User: My target is a bacterial TerB family tellurite resistance protein, and my starting design is a 78-residue minibinder.

Target: MDKFQAIFEILYFMAAVDGDVDPREIDVINTFLDANYGNVNFDAREVAASLMTLTADGMVEELTRAAIAFKNSSTAKDRTTVLDFALQLIAADGRITESERKLFLILGSLWNIDMPSYLASKGL

Starting design: NEEAKERRRVLKLVLLRMTIAFMRRMRRAMEEEGISEEEVERRARELERYQASITRGFRSGELTVEDLKRIEREFARQ

How does it sit?

Model: Every structure and binding effect here is computed rather than measured. The binder lays its first helix across a largely helical site. Its Leu16, Ile20 and Met23 cover the target's Val28, Phe32, Phe85 and Leu89, flanked by charged pairs. Throughout, replaced residues are the binder's and their partners are the target's. The parent is the best design so far.

User: Arg27 hydrogen-bonds to the Ala35 backbone, while Ala76 makes no lasting contact. Does the Arg27Lys, Ala76Ile mutant hold on as well as before?

Model: Yes, it is predicted to hold even better, and becomes the parent. Lys27 only grazes Ala35 and Asn36, and Ile76 stays clear. The binder's Lys12 gains a salt bridge to Glu25, which may help, but neither replacement can be credited alone.

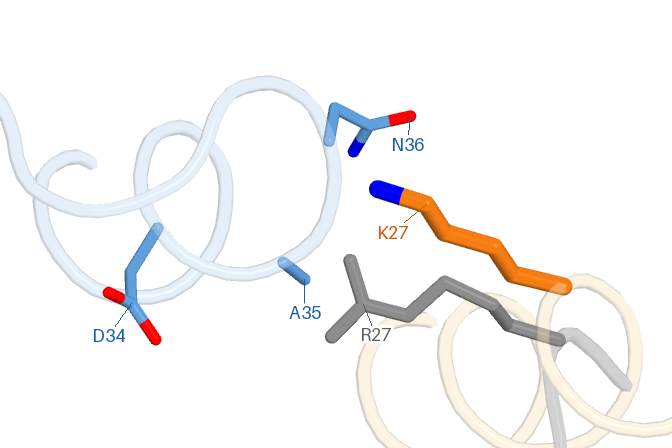
Arg27Lys near Asp34, Ala35 and Asn36, with the old side chain gray, the new one orange and target residues blue. The close-ups each come from a single predicted structure, whose polar contacts are dashed; a bond that most other predictions lack is treated as absent in the text.

User: Leu15 rests on Ala92, and Met23 on Phe32. What affinity change is expected from Leu15Gln with Met23Asp?

Model: A predicted decrease. Gln15 just brushes Gln88, and Asp23 brushes Asn36. Polar side chains probably make poor substitutes at these nonpolar contacts.

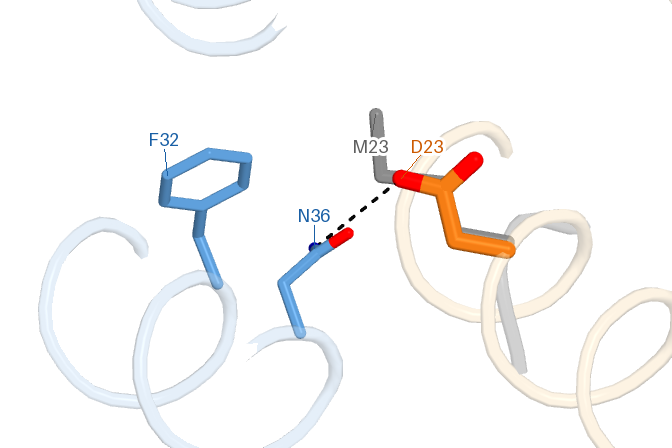
Met23Asp near Phe32 and Asn36.

User: Glu6 forms a salt bridge with the target's Arg24, and Arg9 with Asp22. Does Glu6Leu with Arg9Asp improve binding, or is it a liability?

Model: It's a major predicted liability, leaving no reliable placement on the target. Both charge pairs are removed, and Asp9 would likely repel Asp22.

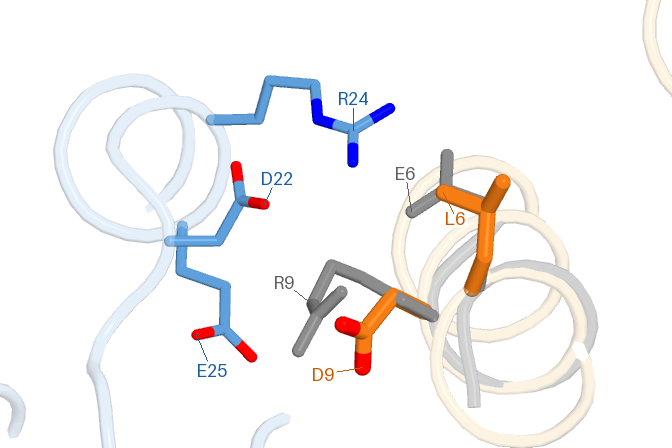
Arg9Asp and Glu6Leu laid onto the parent's pose, near the target's Asp22, Arg24 and Glu25.

User: The binder's Arg24 pairs with Asp34 and lies against Ala35, while Lys27 grazes Ala35 and Asn36. Would Arg24Lys with Lys27Gln give a stronger or weaker binder?

Model: Weaker, by prediction. Lys24 keeps Ala35 but loses Asp34, Gln27 skims Ala35, and the binder's Lys12 loses its bridge to Glu25. Arginine's longer reach may matter here.

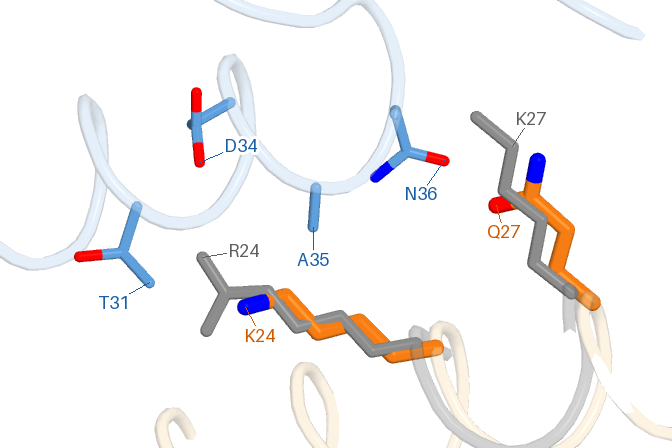
Arg24Lys and Lys27Gln near Asp34, Ala35 and Asn36.

User: Ile20 sits against Thr31, Phe32 and Phe85, while Tyr50 has no regular partner. What happens to affinity with Ile20Leu and Tyr50Leu?

Model: Predicted affinity falls. Leu20 keeps those contacts and adds Val28, but the binder's Lys12 and Arg24 lose their salt bridges. Either replacement might shift how the helix sits.

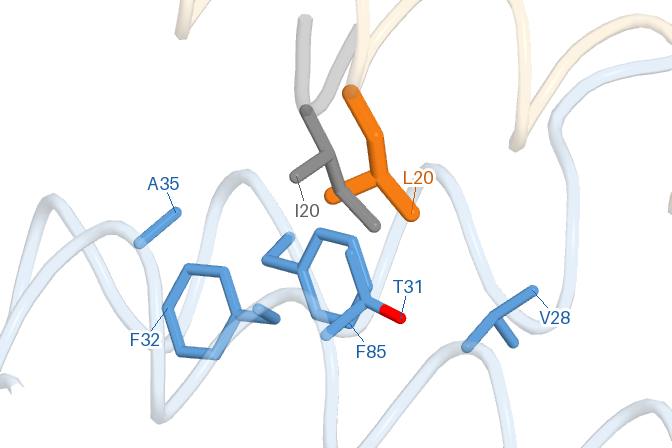
Ile20Leu among Val28, Thr31, Phe32 and Phe85.

User: Glu6 and Arg9 pair with the target's Arg24 and Asp22. How does the Glu6Arg, Arg9Asn mutant bind compared with the parent?

Model: Far more weakly in the prediction, with no dependable pose. Arg6 would face another arginine, and neutral Asn9 cannot supply the charge that suits Asp22.

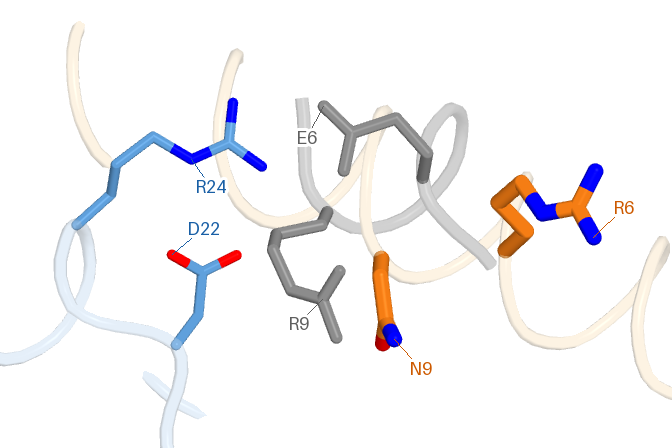
Arg9Asn and Glu6Arg near the target's Asp22 and Arg24.

User: Leu16 nestles among Val28, Phe85, Gln88 and Leu89. With Leu16Val, plus Glu6Arg at the bridge to the target's Arg24, does the binder hold on as well?

Model: No, it is predicted to hold less well. Val16 seems too short for Phe85 and Leu89, Arg6 finds no partner, and the binder's Arg9 and Lys12 lose their bridges. A pose survives with Arg6, suggesting that replacing Arg9 contributes to the previous mutant's larger drop.

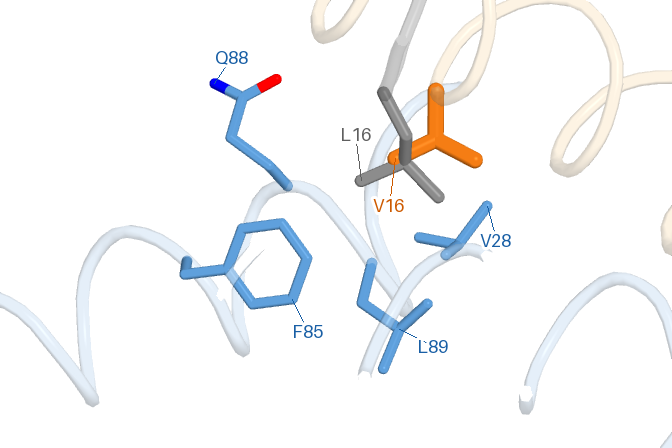
Leu16Val among Val28, Phe85, Gln88 and Leu89.

User: Asn1 is free, Arg8 pairs with Asp93, Ile20 meets Thr31, Phe32 and Phe85, and the binder's Arg24 pairs with Asp34. What change is expected from Asn1Ser, Arg8Pro, Ile20Val and Arg24Phe?

Model: A decrease in computed affinity. Val20 keeps its contacts, Ser1 and Pro8 have none, and Phe24 lies against Asp34 and Ala35 without a salt bridge. Proline may also disturb the helix.

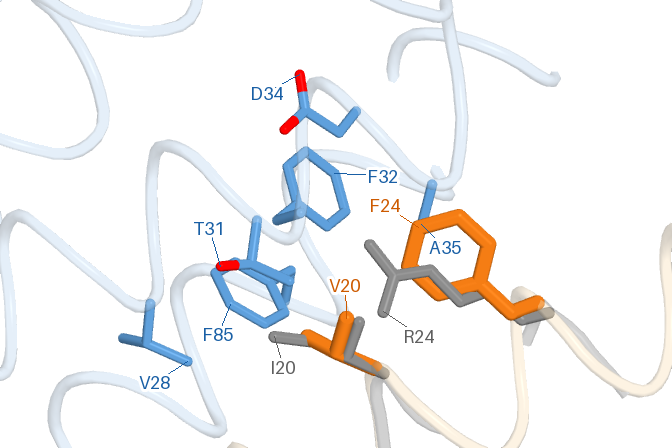
Ile20Val and Arg24Phe near Thr31, Phe32, Asp34, Ala35 and Phe85.

User: Take Arg8Ala with Ile20Val, at the same Asp93 bridge and phenylalanine contacts. Improvement or liability?

Model: It improves predicted binding, and both replacements enter the parent. Val20 keeps its contacts, while Ala8 and the binder's Arg59 leave Asp93. The contacts don't explain the gain, though alanine favors helices. The previous loss therefore probably comes from Pro8 or Phe24 rather than Val20.

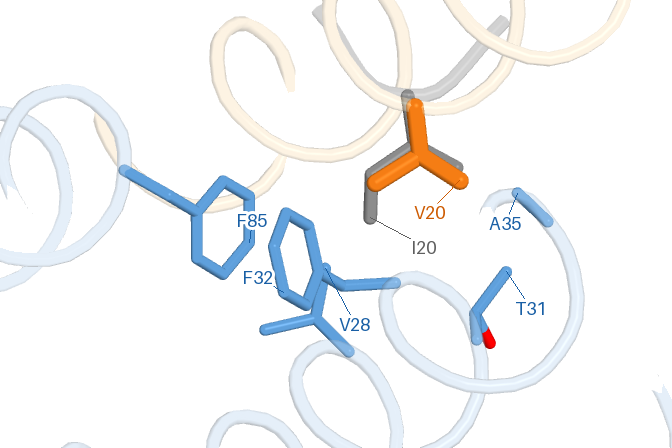
Ile20Val among Thr31, Phe32 and Phe85.

User: Leu13 leans on the target's Arg24 and Glu25, while Arg17 skims that arginine and Val28. Would Leu13Lys with Arg17Lys be stronger or weaker?

Model: Much weaker as modelled, with no trustworthy pose. Lys13 is the likelier cause, since it trades nonpolar packing for a positive charge beside the target's Arg24.

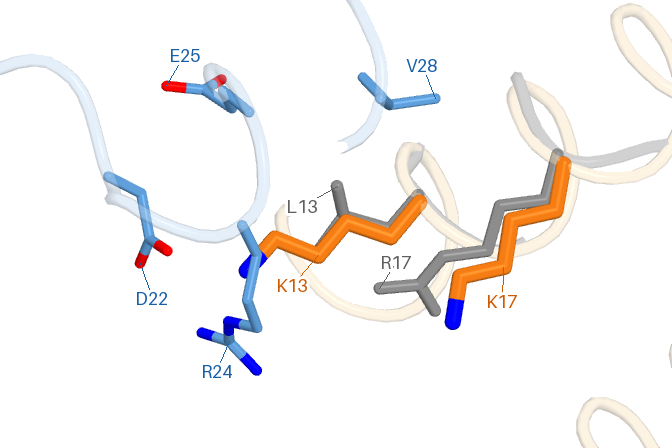
Leu13Lys and Arg17Lys laid onto the parent's pose, near the target's Arg24, Glu25 and Val28.

User: Thr19 hydrogen-bonds to Gln88, and Ile35 lies in a loop off the interface. What happens with Thr19Ala and Ile35Glu?

Model: Predicted affinity falls steeply, and the placement becomes uncertain. Alanine cannot make that hydrogen bond, but Glu35 might also unsettle the binder's fold.

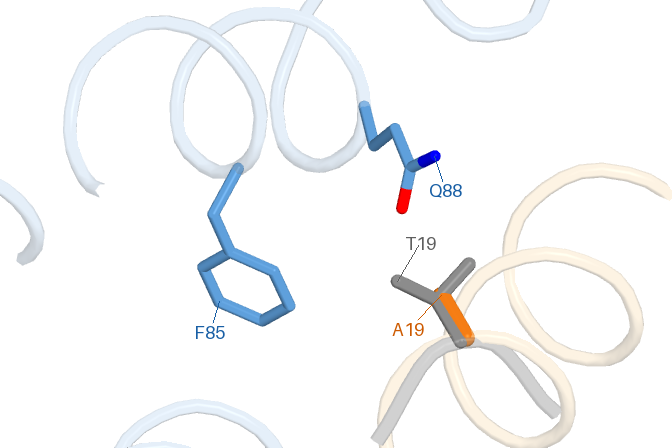
Thr19Ala near Phe85 and Gln88.

User: Phe75 and Arg77, in the third helix, make no sustained target contact. How does Phe75Tyr with Arg77Ala compare?

Model: It is predicted to bind about as the parent does, so the parent stays. Neither new side chain engages the target, which probably explains the indifference.

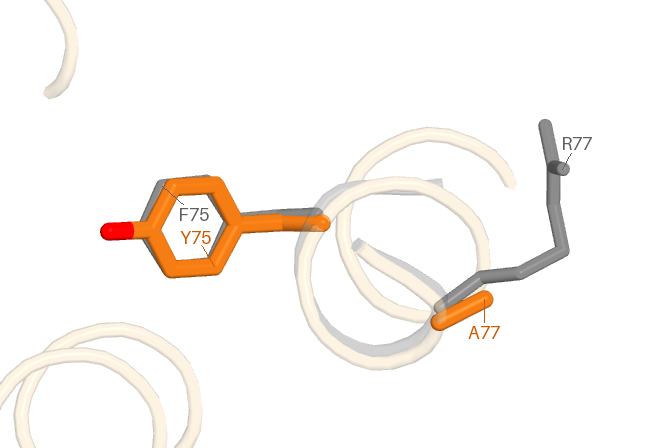
Phe75Tyr and Arg77Ala, with no target residue close enough to draw.

User: Arg9 pairs with Asp22, Lys12 binds Glu25 and the Leu89 backbone, Leu15 grazes Gln88, and Arg59 hydrogen-bonds to the Ala92 backbone. Does the binder hold on as well with Arg9Lys, Lys12Arg, Leu15Phe and Arg59Glu?

Model: No, its predicted hold is far poorer, without a convincing pose. Keeping the charges at 9 and 12 isn't enough. Their shapes may matter, but so may bulky Phe15 or the charge reversal at 59.

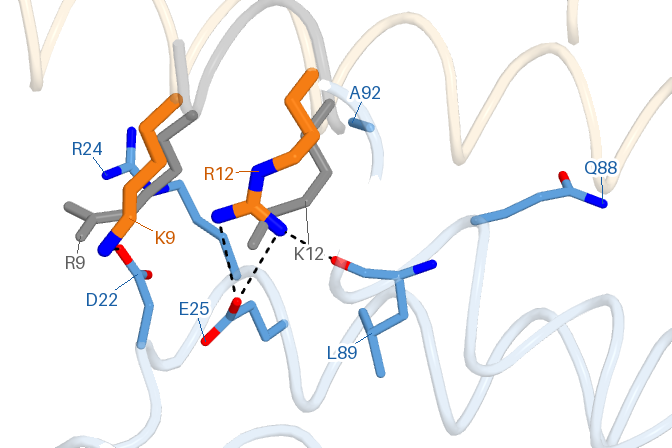
Lys12Arg and Arg9Lys near Asp22, Glu25, Leu89 and Ala92.

User: The binder's Arg9, Arg17, Arg24 and Arg59 meet Asp22, Val28, Asp34 and Ala92, respectively. What is expected from Arg9Ala, Arg17Lys, Arg24Glu and Arg59Glu?

Model: A large predicted decrease. Lys17 settles against Val28, but Ala9 and Glu24 lose the salt bridges, and Glu59 has no partner. Removing so much positive charge likely suits this acidic site poorly.

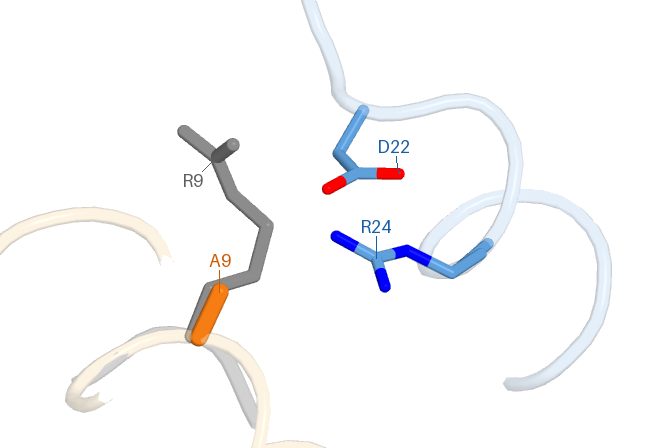
Arg9Ala near the target's Asp22 and Arg24.

User: Leu16 contacts Val28, Phe85, Gln88 and Leu89, while Gln51 brushes Gln88. Does Leu16Gln with Gln51Ser help, or is it a liability?

Model: It's a severe liability in the prediction. Gln16 hydrogen-bonds to Glu25 and the Leu89 backbone but leaves Phe85, and Ser51 makes no contact. The new bonds apparently cannot repay putting a polar group in a greasy pocket.

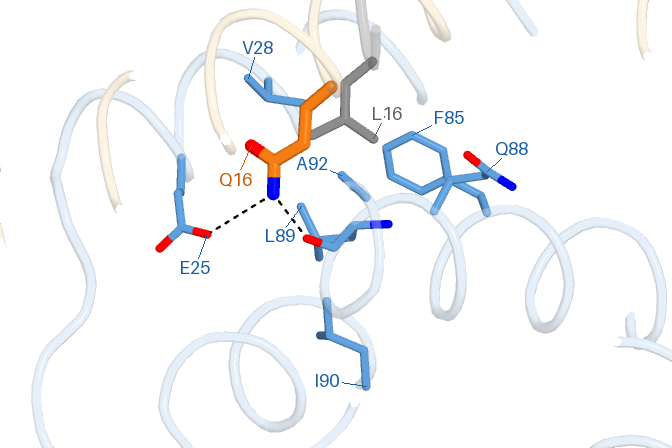
Leu16Gln among Glu25, Val28, Phe85 and Leu89.

User: Glu2, Phe22, Glu62 and Phe75 all lack lasting target contacts. Would Glu2Pro, Phe22His, Glu62Arg and Phe75Tyr make a stronger or weaker binder?

Model: Stronger, by prediction, and this mutant becomes the parent. None engages the target, so contacts offer no explanation. Replacing two glutamates makes the binder more positive, which might suit the acidic site.

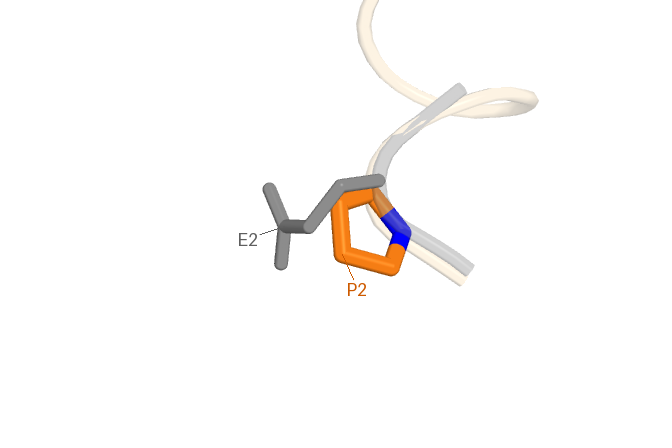
Glu2Pro, with no target residue close enough to draw.

User: Leu15 grazes Gln88, and Leu16 fills its pocket by Phe85 and Leu89. What happens with Leu15Ala and Leu16Trp?

Model: Computed affinity falls sharply. Ala15 makes only glancing contact. Trp16 spreads onto Glu25 and Ile29, while the binder's Lys12 loses its bonds to Glu25 and Leu89, and Arg59 its bond to Ala92. The large ring probably crowds out these neighboring interactions.

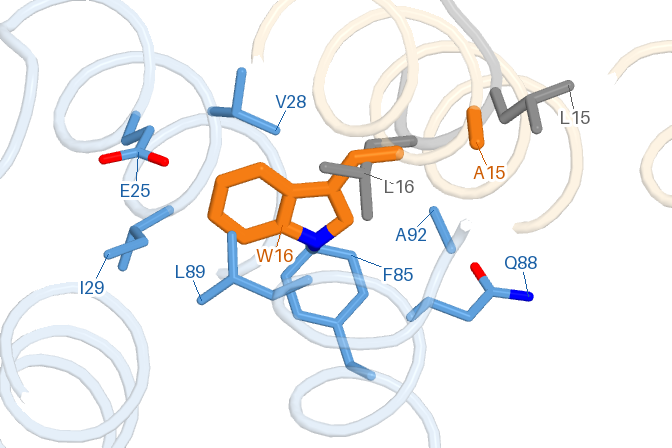
Leu16Trp and Leu15Ala near Glu25, Ile29, Phe85, Leu89 and Ala92.

User: Which design is best overall?

Model: The one carrying Glu2Pro, Arg8Ala, Ile20Val, Phe22His, Arg27Lys, Glu62Arg, Phe75Tyr and Ala76Ile. It is predicted to bind far better than the start, with a confidently modelled interface.

Final design: NPEAKERARVLKLVLLRMTVAHMRRMKRAMEEEGISEEEVERRARELERYQASITRGFRSGRLTVEDLKRIEREYIRQ

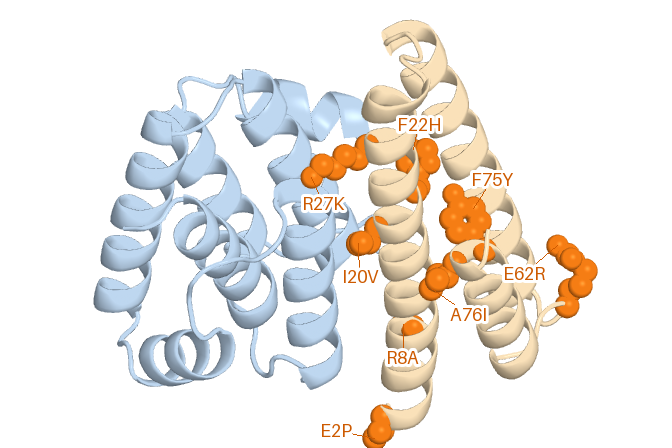
The whole final complex, with the target pale blue, the binder pale orange and side chains that differ from the start as orange spheres.

User: What does this target want from a binder?

Model: The predictions favor a helix with a snug nonpolar center: Leu16 against Val28, Phe85 and Leu89, Val20 and Met23 against Phe32, and Leu13 alongside. Around it they favor matched charges, with the binder's Arg9, Lys12 and Arg24 meeting Asp22, Glu25 and Asp34, and Glu6 meeting the target's Arg24. The binder's Thr19 and Arg59 add hydrogen bonds to Gln88 and the Ala92 backbone, while the bridge to Asp93 appears dispensable.

They disfavor smaller, bulkier or polar residues at 16, charges at 13 or 23, and replacing the arginines at 9 and 24. Since every mutant combines replacements, these preferences remain inferences.